Client: The target is the Immunity protein 35 domain-containing protein from Streptomyces.

Target sequence: MTNELDTASAAAQETLERSAAELVRLQVVRELRATHGLVYRALDGMEPPYLVAWEGRFVGEVHRHGPAYLHSWYVLPYGDDEEPTAEAPDFNGRPFGTARAAAASLKPGQA

Starting minibinder: MSSFEELAEIVLQESIRRLKREIRTAKFHIKIFKWEARQKKKSIDNGKKEKIKNYEISVKAAEENKPLLKKLKRQLEEVKAL

This is the structural model for those sequences.
Amino acid sequence: MTNELDTASAAAQETLERSAAELVRLQVVRELRATHGLVYRALDGMEPPYLVAWEGRFVGEVHRHGPAYLHSWYVLPYGDDEEPTAEAPDFNGRPFGTARAAAASLKPGQA
Amino acid sequence: MSSFEELAEIVLQESIRRLKREIRTAKFHIKIFKWEARQKKKSIDNGKKEKIKNYEISVKAAEENKPLLKKLKRQLEEVKAL
Repeated sequence: MTNELDTASAAAQETLERSAAELVRLQVVRELRATHGLVYRALDGMEPPYLVAWEGRFVGEVHRHGPAYLHSWYVLPYGDDEEPTAEAPDFNGRPFGTARAAAASLKPGQA
Repeated sequence: MSSFEELAEIVLQESIRRLKREIRTAKFHIKIFKWEARQKKKSIDNGKKEKIKNYEISVKAAEENKPLLKKLKRQLEEVKAL
């Protein structure tokens, strides 16, 4: 077989792998919506950012920033449309030490 | 549309959502870099203020010692006059 056929086969394989990754992401989204309580997961492998859900609604994202031994977690809140709010994120001068603390901050306030 | 066409459309829409998320992530990380740069600048500026304050303290201490030096010089002249 020629180099052109090998190149086409590699391109087809990459396309299939990309499509499979998109289906996995959709499955993660489905699982997050179906889970009670506060849950968060990476959509792409095991690495942040994590998509955060509370009682089946997406409430934001948590992002790790910095080196492994000195990193912080930052939150990107969503509005009622499950998209980032139109306002600039308010850091409030306070990155978080853990993903759990950052995700917990995205829970809706007490009524 | 067929089941295959429906699946292809679903995958395409998820790809679009992924790319939009990646763009949002990049924009968000730029804001984080800018915020962290502002915090580091505040820390540097505070360090500069502390150095200036320490210099001013030293100058004030030197000025307060001028009367003592004058007193000691006077006492030396008194002793030399004996």

Consultant: Every structure and outcome discussed here is a computed prediction, with no measurement behind it.

Client: Would you expect F28V to help this binder engage the target?

Consultant: No, it is predicted to hinder engagement. The edit replaces an aromatic ring in the binder's first helix with a small, branched side chain. Neither design has a reliable placement on the target, so contacts cannot explain the drop. The start remains the running best.

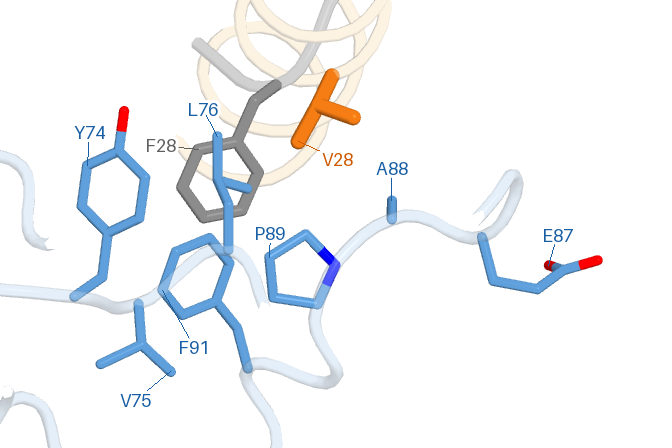
F28V, with the old side chain in gray, the new one in orange, and target residues including Tyr74, Leu76 and Phe91 in blue. Each close-up shows one of several predicted models, with close polar atoms joined by dashes; the text follows the consensus of the predictions, so the two can differ.

Client: Any binding benefit from E36Q?

Consultant: None, it's a predicted liability. Glutamine keeps roughly the shape of Glu36, in the binder's first helix, but removes its negative charge. The binding arrangement is uncertain with either residue, leaving the cause open. Glu36 stays.

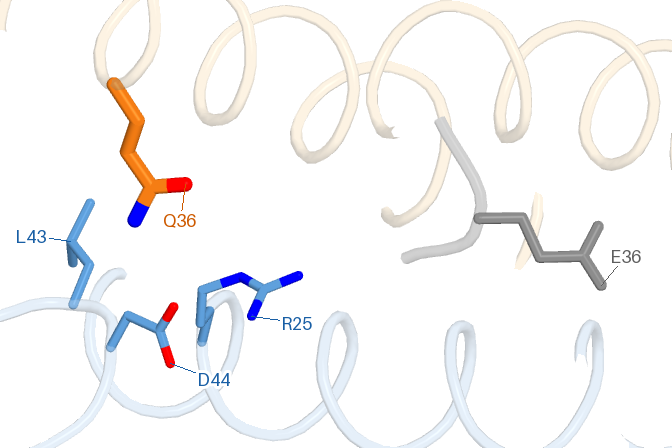
E36Q, with the old binder laid onto the new pose and target Arg25, Leu43 and Asp44 drawn.

Client: What's your best estimate: does F28Y strengthen, weaken or preserve binding?

Consultant: It weakens it, by this estimate. Tyrosine keeps the ring and adds a polar hydroxyl, but neither design docks clearly enough to show what that group meets. The binder keeps Phe28.

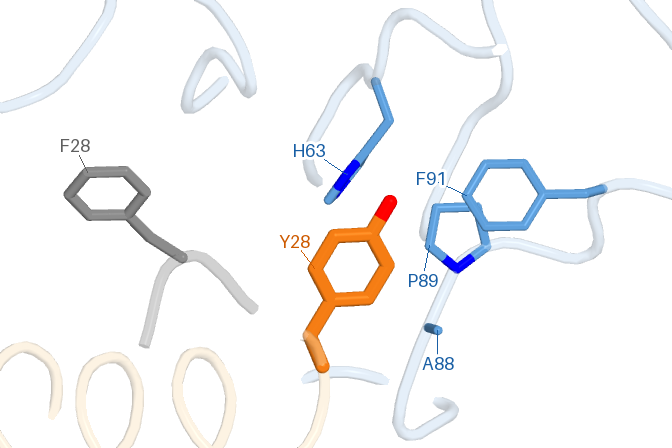
F28Y, with the old binder laid onto the new pose beside target His63, Ala88, Pro89 and Phe91.

Client: Does L12K give the target a stronger partner than the running best?

Consultant: Yes, a stronger predicted partner. The binder now takes a defined position, although its Lys12, in the first helix, makes no consistent contact with the target. The benefit may be indirect: replacing an exposed hydrophobic side chain with a charged one could discourage competing arrangements. L12K is carried forward.

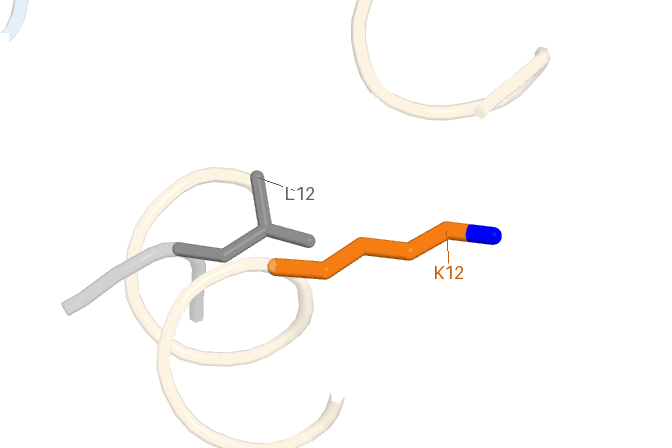
L12K, with no target residue near enough to draw.

Client: Up, down, or flat: binding after Q75L?

Consultant: Far down, in the prediction. Gln75, in the binder's second helix, only grazes target Glu14, yet with leucine there the binder no longer docks reliably. So faint a contact hardly explains so large a loss. Exposed hydrophobic surface may again be a problem. Gln75 stays.

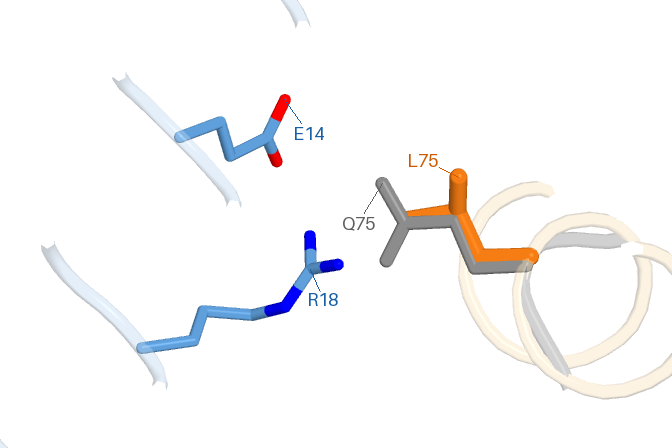
Q75L, with the variant laid onto the earlier design's pose beside target Glu14 and Arg18.

Client: Would you expect R18Y to help engagement?

Consultant: Yes, it is expected to help. Binder Arg18, in the first helix, lies against target Arg18 and Glu22, bringing the arginines' positive charges close together. Tyrosine instead rests against target Arg18 and Ala21, plausibly relieving repulsion while offering a broad packing surface.

Nearby, binder Glu14 gains a hydrogen bond to target Ser19 and packing against Ser19 and Glu22, while binder Lys20 leaves target Pro84. R18Y joins L12K in the running best.

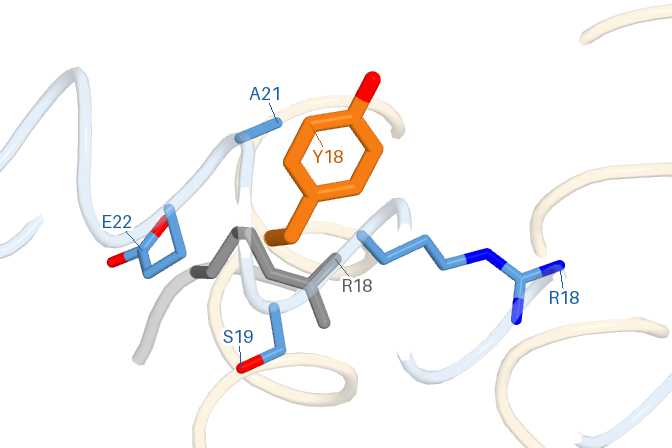
R18Y beside target Arg18, Ser19, Ala21 and Glu22.

Client: Any binding benefit from W35Y?

Consultant: No predicted benefit, and no harm. Trp35, in the binder's first helix, sits against target Tyr74, Phe91 and Pro95, and tyrosine reaches the same residues. Binder Lys20 also regains target Pro84. Either aromatic side chain seems adequate, and Trp35 stays.

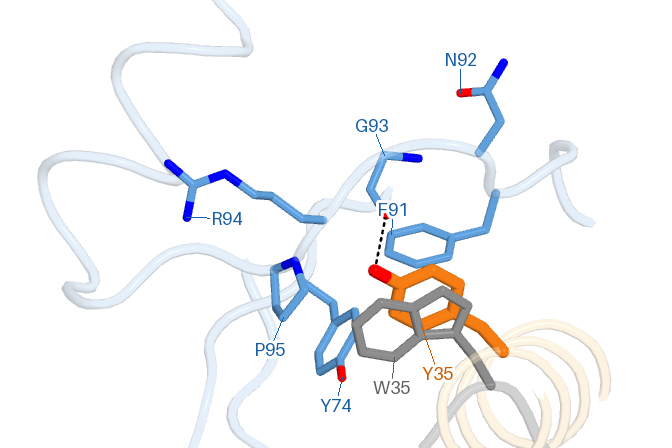
W35Y with target residues including Tyr74, Phe91 and Pro95.

Client: By your best estimate, does E36W strengthen, weaken or preserve binding?

Consultant: It preserves it, by this estimate. Binder Glu36 touches and hydrogen-bonds to target Tyr74. Tryptophan gives up that bond but spreads across target His65, Tyr74, Phe91 and Pro95. Elsewhere, binder Arg21 and Arg24 gain salt bridges to target Glu83 and Asp81, while some packing disappears, including binder Phe28 against target Phe91. The gains and losses may cancel. The edit is not kept.

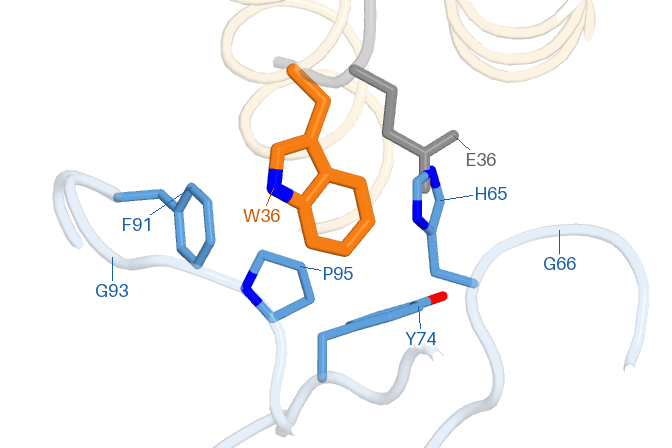
E36W with target residues including His65, Tyr74, Phe91 and Pro95.

Client: Could you check whether K66I makes a stronger partner than the running best?

Consultant: It makes a weaker one, as modelled. Neither residue at this position in the binder's second helix holds a contact with the target, yet the binder shifts. Its Glu14 loses the hydrogen bond to target Ser19 and comes near the like charge of target Glu22. A new salt bridge from binder Arg21 to target Glu83 apparently cannot compensate. The contacts don't reveal why the shift happens. Lys66 stays.

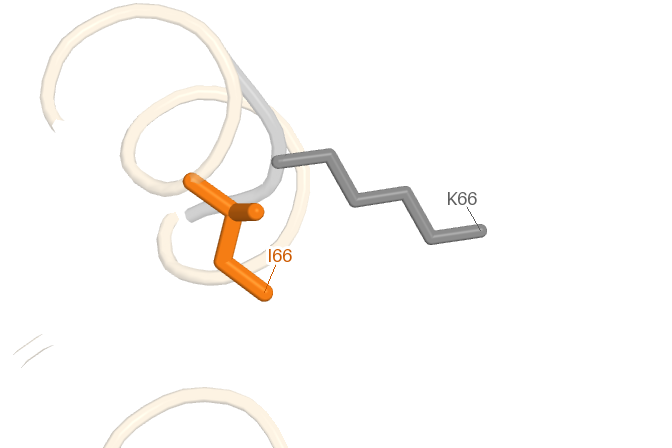
K66I, with the old binder laid onto the new pose and no target residue close enough to draw.

Client: Up, down, or flat after V79I?

Consultant: Predicted binding is flat. Val79, in the binder's second helix, brushes target Thr15 and Arg18, and isoleucine brushes only Thr15. An extra carbon seems to matter little at this fringe of the interface. Val79 stays.

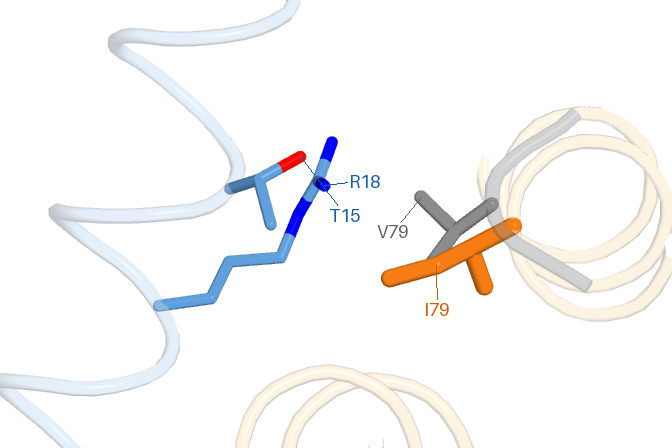
V79I beside target Thr15 and Arg18.

Client: Would you expect F28A to help the binder engage?

Consultant: No, I'd expect it to hinder engagement. Binder Phe28 nestles against target Tyr74, Val75, Leu76 and Phe91, a hydrophobic patch formed largely by strands. Alanine makes only glancing contact with Leu76 and Ala88, probably leaving that patch poorly covered. Binder His29 also switches its hydrogen bond from target His63 to Tyr74 and loses its packing against His65. Phe28 stays.

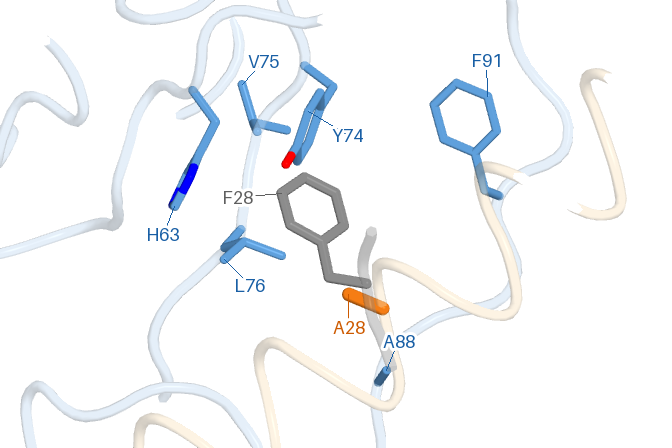
F28A with target residues including Tyr74, Val75, Leu76, Ala88 and Phe91.

Client: Any binding benefit from F33A?

Consultant: Yes, a predicted benefit. Phe33, in the binder's first helix, leans on target His65, which alanine scarcely reaches. However, binder Ser15 gains a hydrogen bond to target Arg18, and binder Thr25 meets target His63. Some other packing goes, including binder Glu14 against target Leu23. Removing the ring may let the helix settle better, though this mixed exchange doesn't establish the cause. F33A joins the running best.

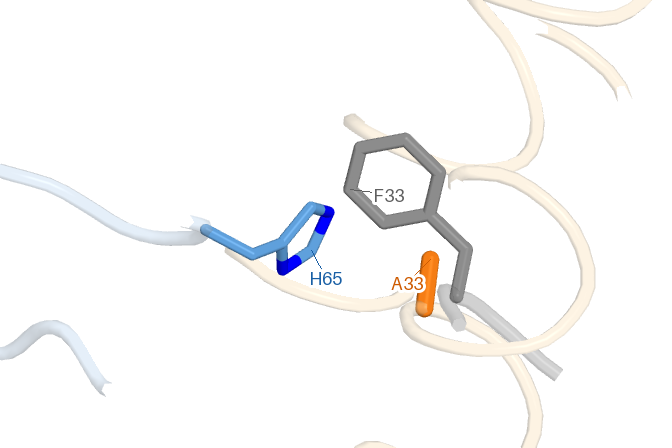
F33A beside target His65.

Client: On this running best, do you estimate that F28V strengthens, weakens or preserves binding?

Consultant: It weakens predicted binding here too, and now the contacts suggest why. Binder Phe28 spans target His63, Tyr74, Val75, Leu76 and Phe91, whereas valine reaches only Tyr74 and Leu76. Binder His29 again trades its hydrogen bond to target His63 for one to Tyr74. Hydrophobic character seems insufficient without the ring's reach, and the earlier tyrosine design suggests that an added hydroxyl is unwelcome too. Phe28 stays.

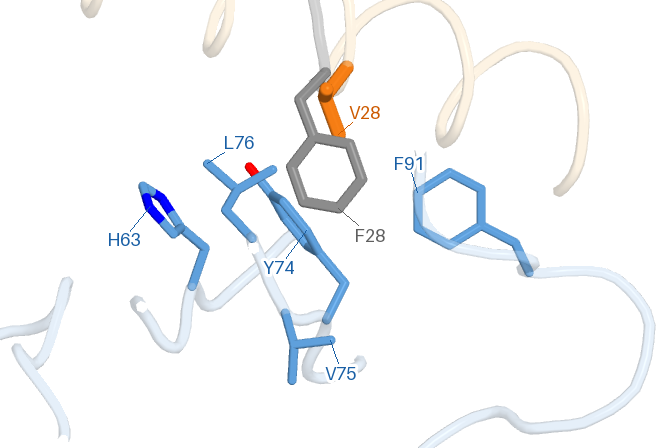
F28V beside target His63, Tyr74, Val75, Leu76 and Phe91.

Client: Does E14L give the target a stronger partner than the running best?

Consultant: Yes, a stronger one, as computed. Glu14, in the binder's first helix, hydrogen-bonds to target Ser19 and lies against Ser19 and Glu22. Leucine gives up the bond, keeps that packing and adds target Leu23. It plausibly suits this target helix by adding hydrophobic contact and removing a negative charge beside Glu22.

Farther along, binder Lys31 gains a salt bridge to target Glu87, and both it and binder Phe28 meet target Ala88. Among the losses is the hydrogen bond from binder Ser15 to target Arg18. E14L is carried forward.

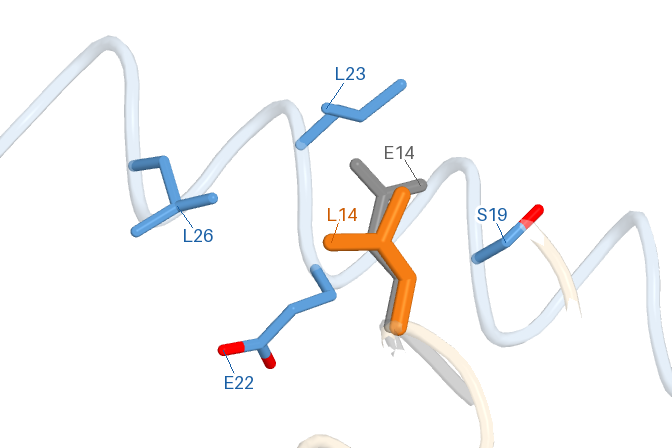
E14L beside target Ser19, Glu22, Leu23 and Leu26.

Client: Up, down, or flat: binding after W35V?

Consultant: Flat, in the prediction. Binder Trp35 now covers target Phe91 and Pro95, and valine retains only Phe91. Since tyrosine is also tolerated, modest packing against Phe91 may be all this position needs. Trp35 stays.

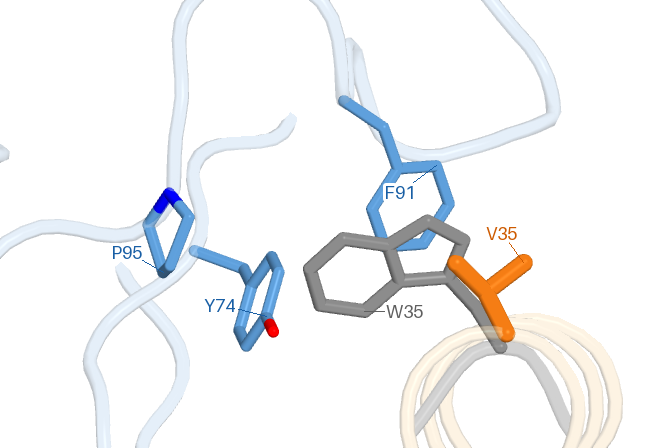
W35V beside target Tyr74, Phe91 and Pro95.

Client: Would you expect L14P to help engagement?

Consultant: No, it is predicted to hinder it. Proline still meets target Ser19 and Glu22 but loses leucine's contact with Leu23. It also lacks the backbone hydrogen used in helical bonding, so it may distort the binder's helix. Contacts change well beyond the edit: binder Val11 gains a backbone hydrogen bond to target Ser19, but binder Phe28 leaves target Ala88 and Pro89, and binder Lys31 loses its salt bridge to target Glu87. Leu14 stays.

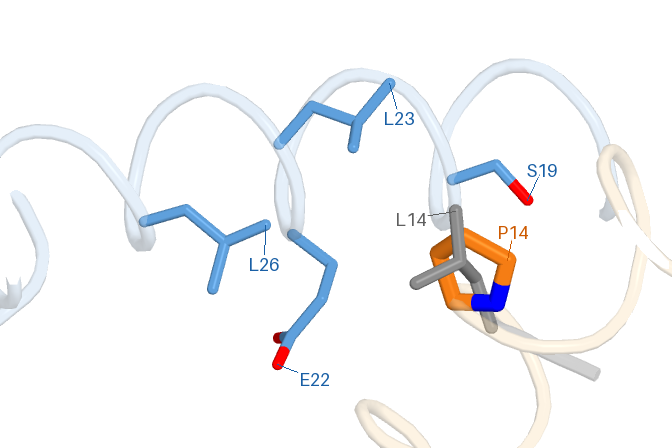
L14P beside target Ser19, Glu22, Leu23 and Leu26.

Client: Any binding benefit from I32V?

Consultant: Neither benefit nor harm is predicted. Ile32, in the binder's first helix, fits against target His65, Tyr74 and Pro89. Valine keeps those contacts, and binder Phe28 picks up target Val75. The smaller branched side chain appears sufficient but offers no advantage, so Ile32 stays.

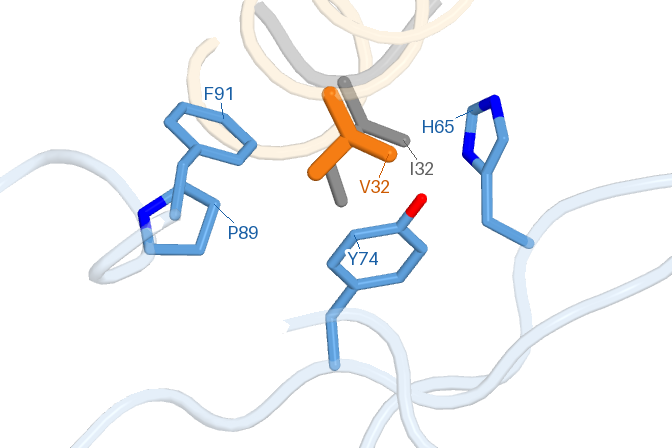
I32V beside target His65, Tyr74, Pro89 and Phe91.

Client: Which design comes out best overall?

Consultant: The one carrying L12K, E14L, R18Y and F33A. It is predicted to be far better than the start, and its interface is modelled with confidence.

Its sequence: MSSFEELAEIVKQLSIRYLKREIRTAKFHIKIAKWEARQKKKSIDNGKKEKIKNYEISVKAAEENKPLLKKLKRQLEEVKAL

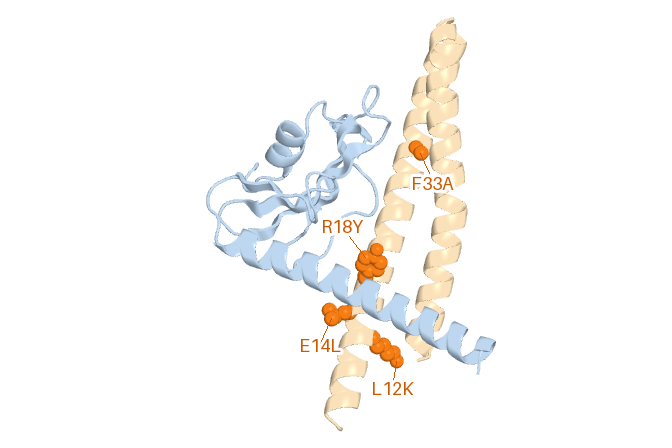
The whole final complex, with the target in pale blue, the binder in pale orange and the side chains that differ from the start as orange spheres.

Client: What does this target want from a binder?

Consultant: The predictions favor a long binder helix spanning the target's helical face and its strand-and-loop patch. Against the target helix, they favor leucine at binder position 14, reaching target Leu23, and tyrosine at 18, against target Arg18 and Ala21. Binder Arg17 and Arg21 form salt bridges with target Glu22, though no edit tests their worth.

At the other patch, they favor phenylalanine at binder position 28, covering target Tyr74 and Leu76; alanine, valine and tyrosine all fare worse. Nearby binder positions are more forgiving: 32 accepts isoleucine or valine, 35 accepts tryptophan, tyrosine or valine, and 36 accepts glutamate or tryptophan, although glutamine there hurts the starting design. Alanine is preferred to phenylalanine at 33. Binder His29 hydrogen-bonds to target His63 and His65, and binder Lys31 pairs with target Glu87, also untested by edits.

The predictions argue against like charges facing target Arg18 or Glu22, proline at binder position 14, and shrinking the ring at 28. They also favor keeping binder Lys12, Lys66 and Gln75 polar: these have little or no target contact, yet the hydrophobic alternative at each lowers predicted binding.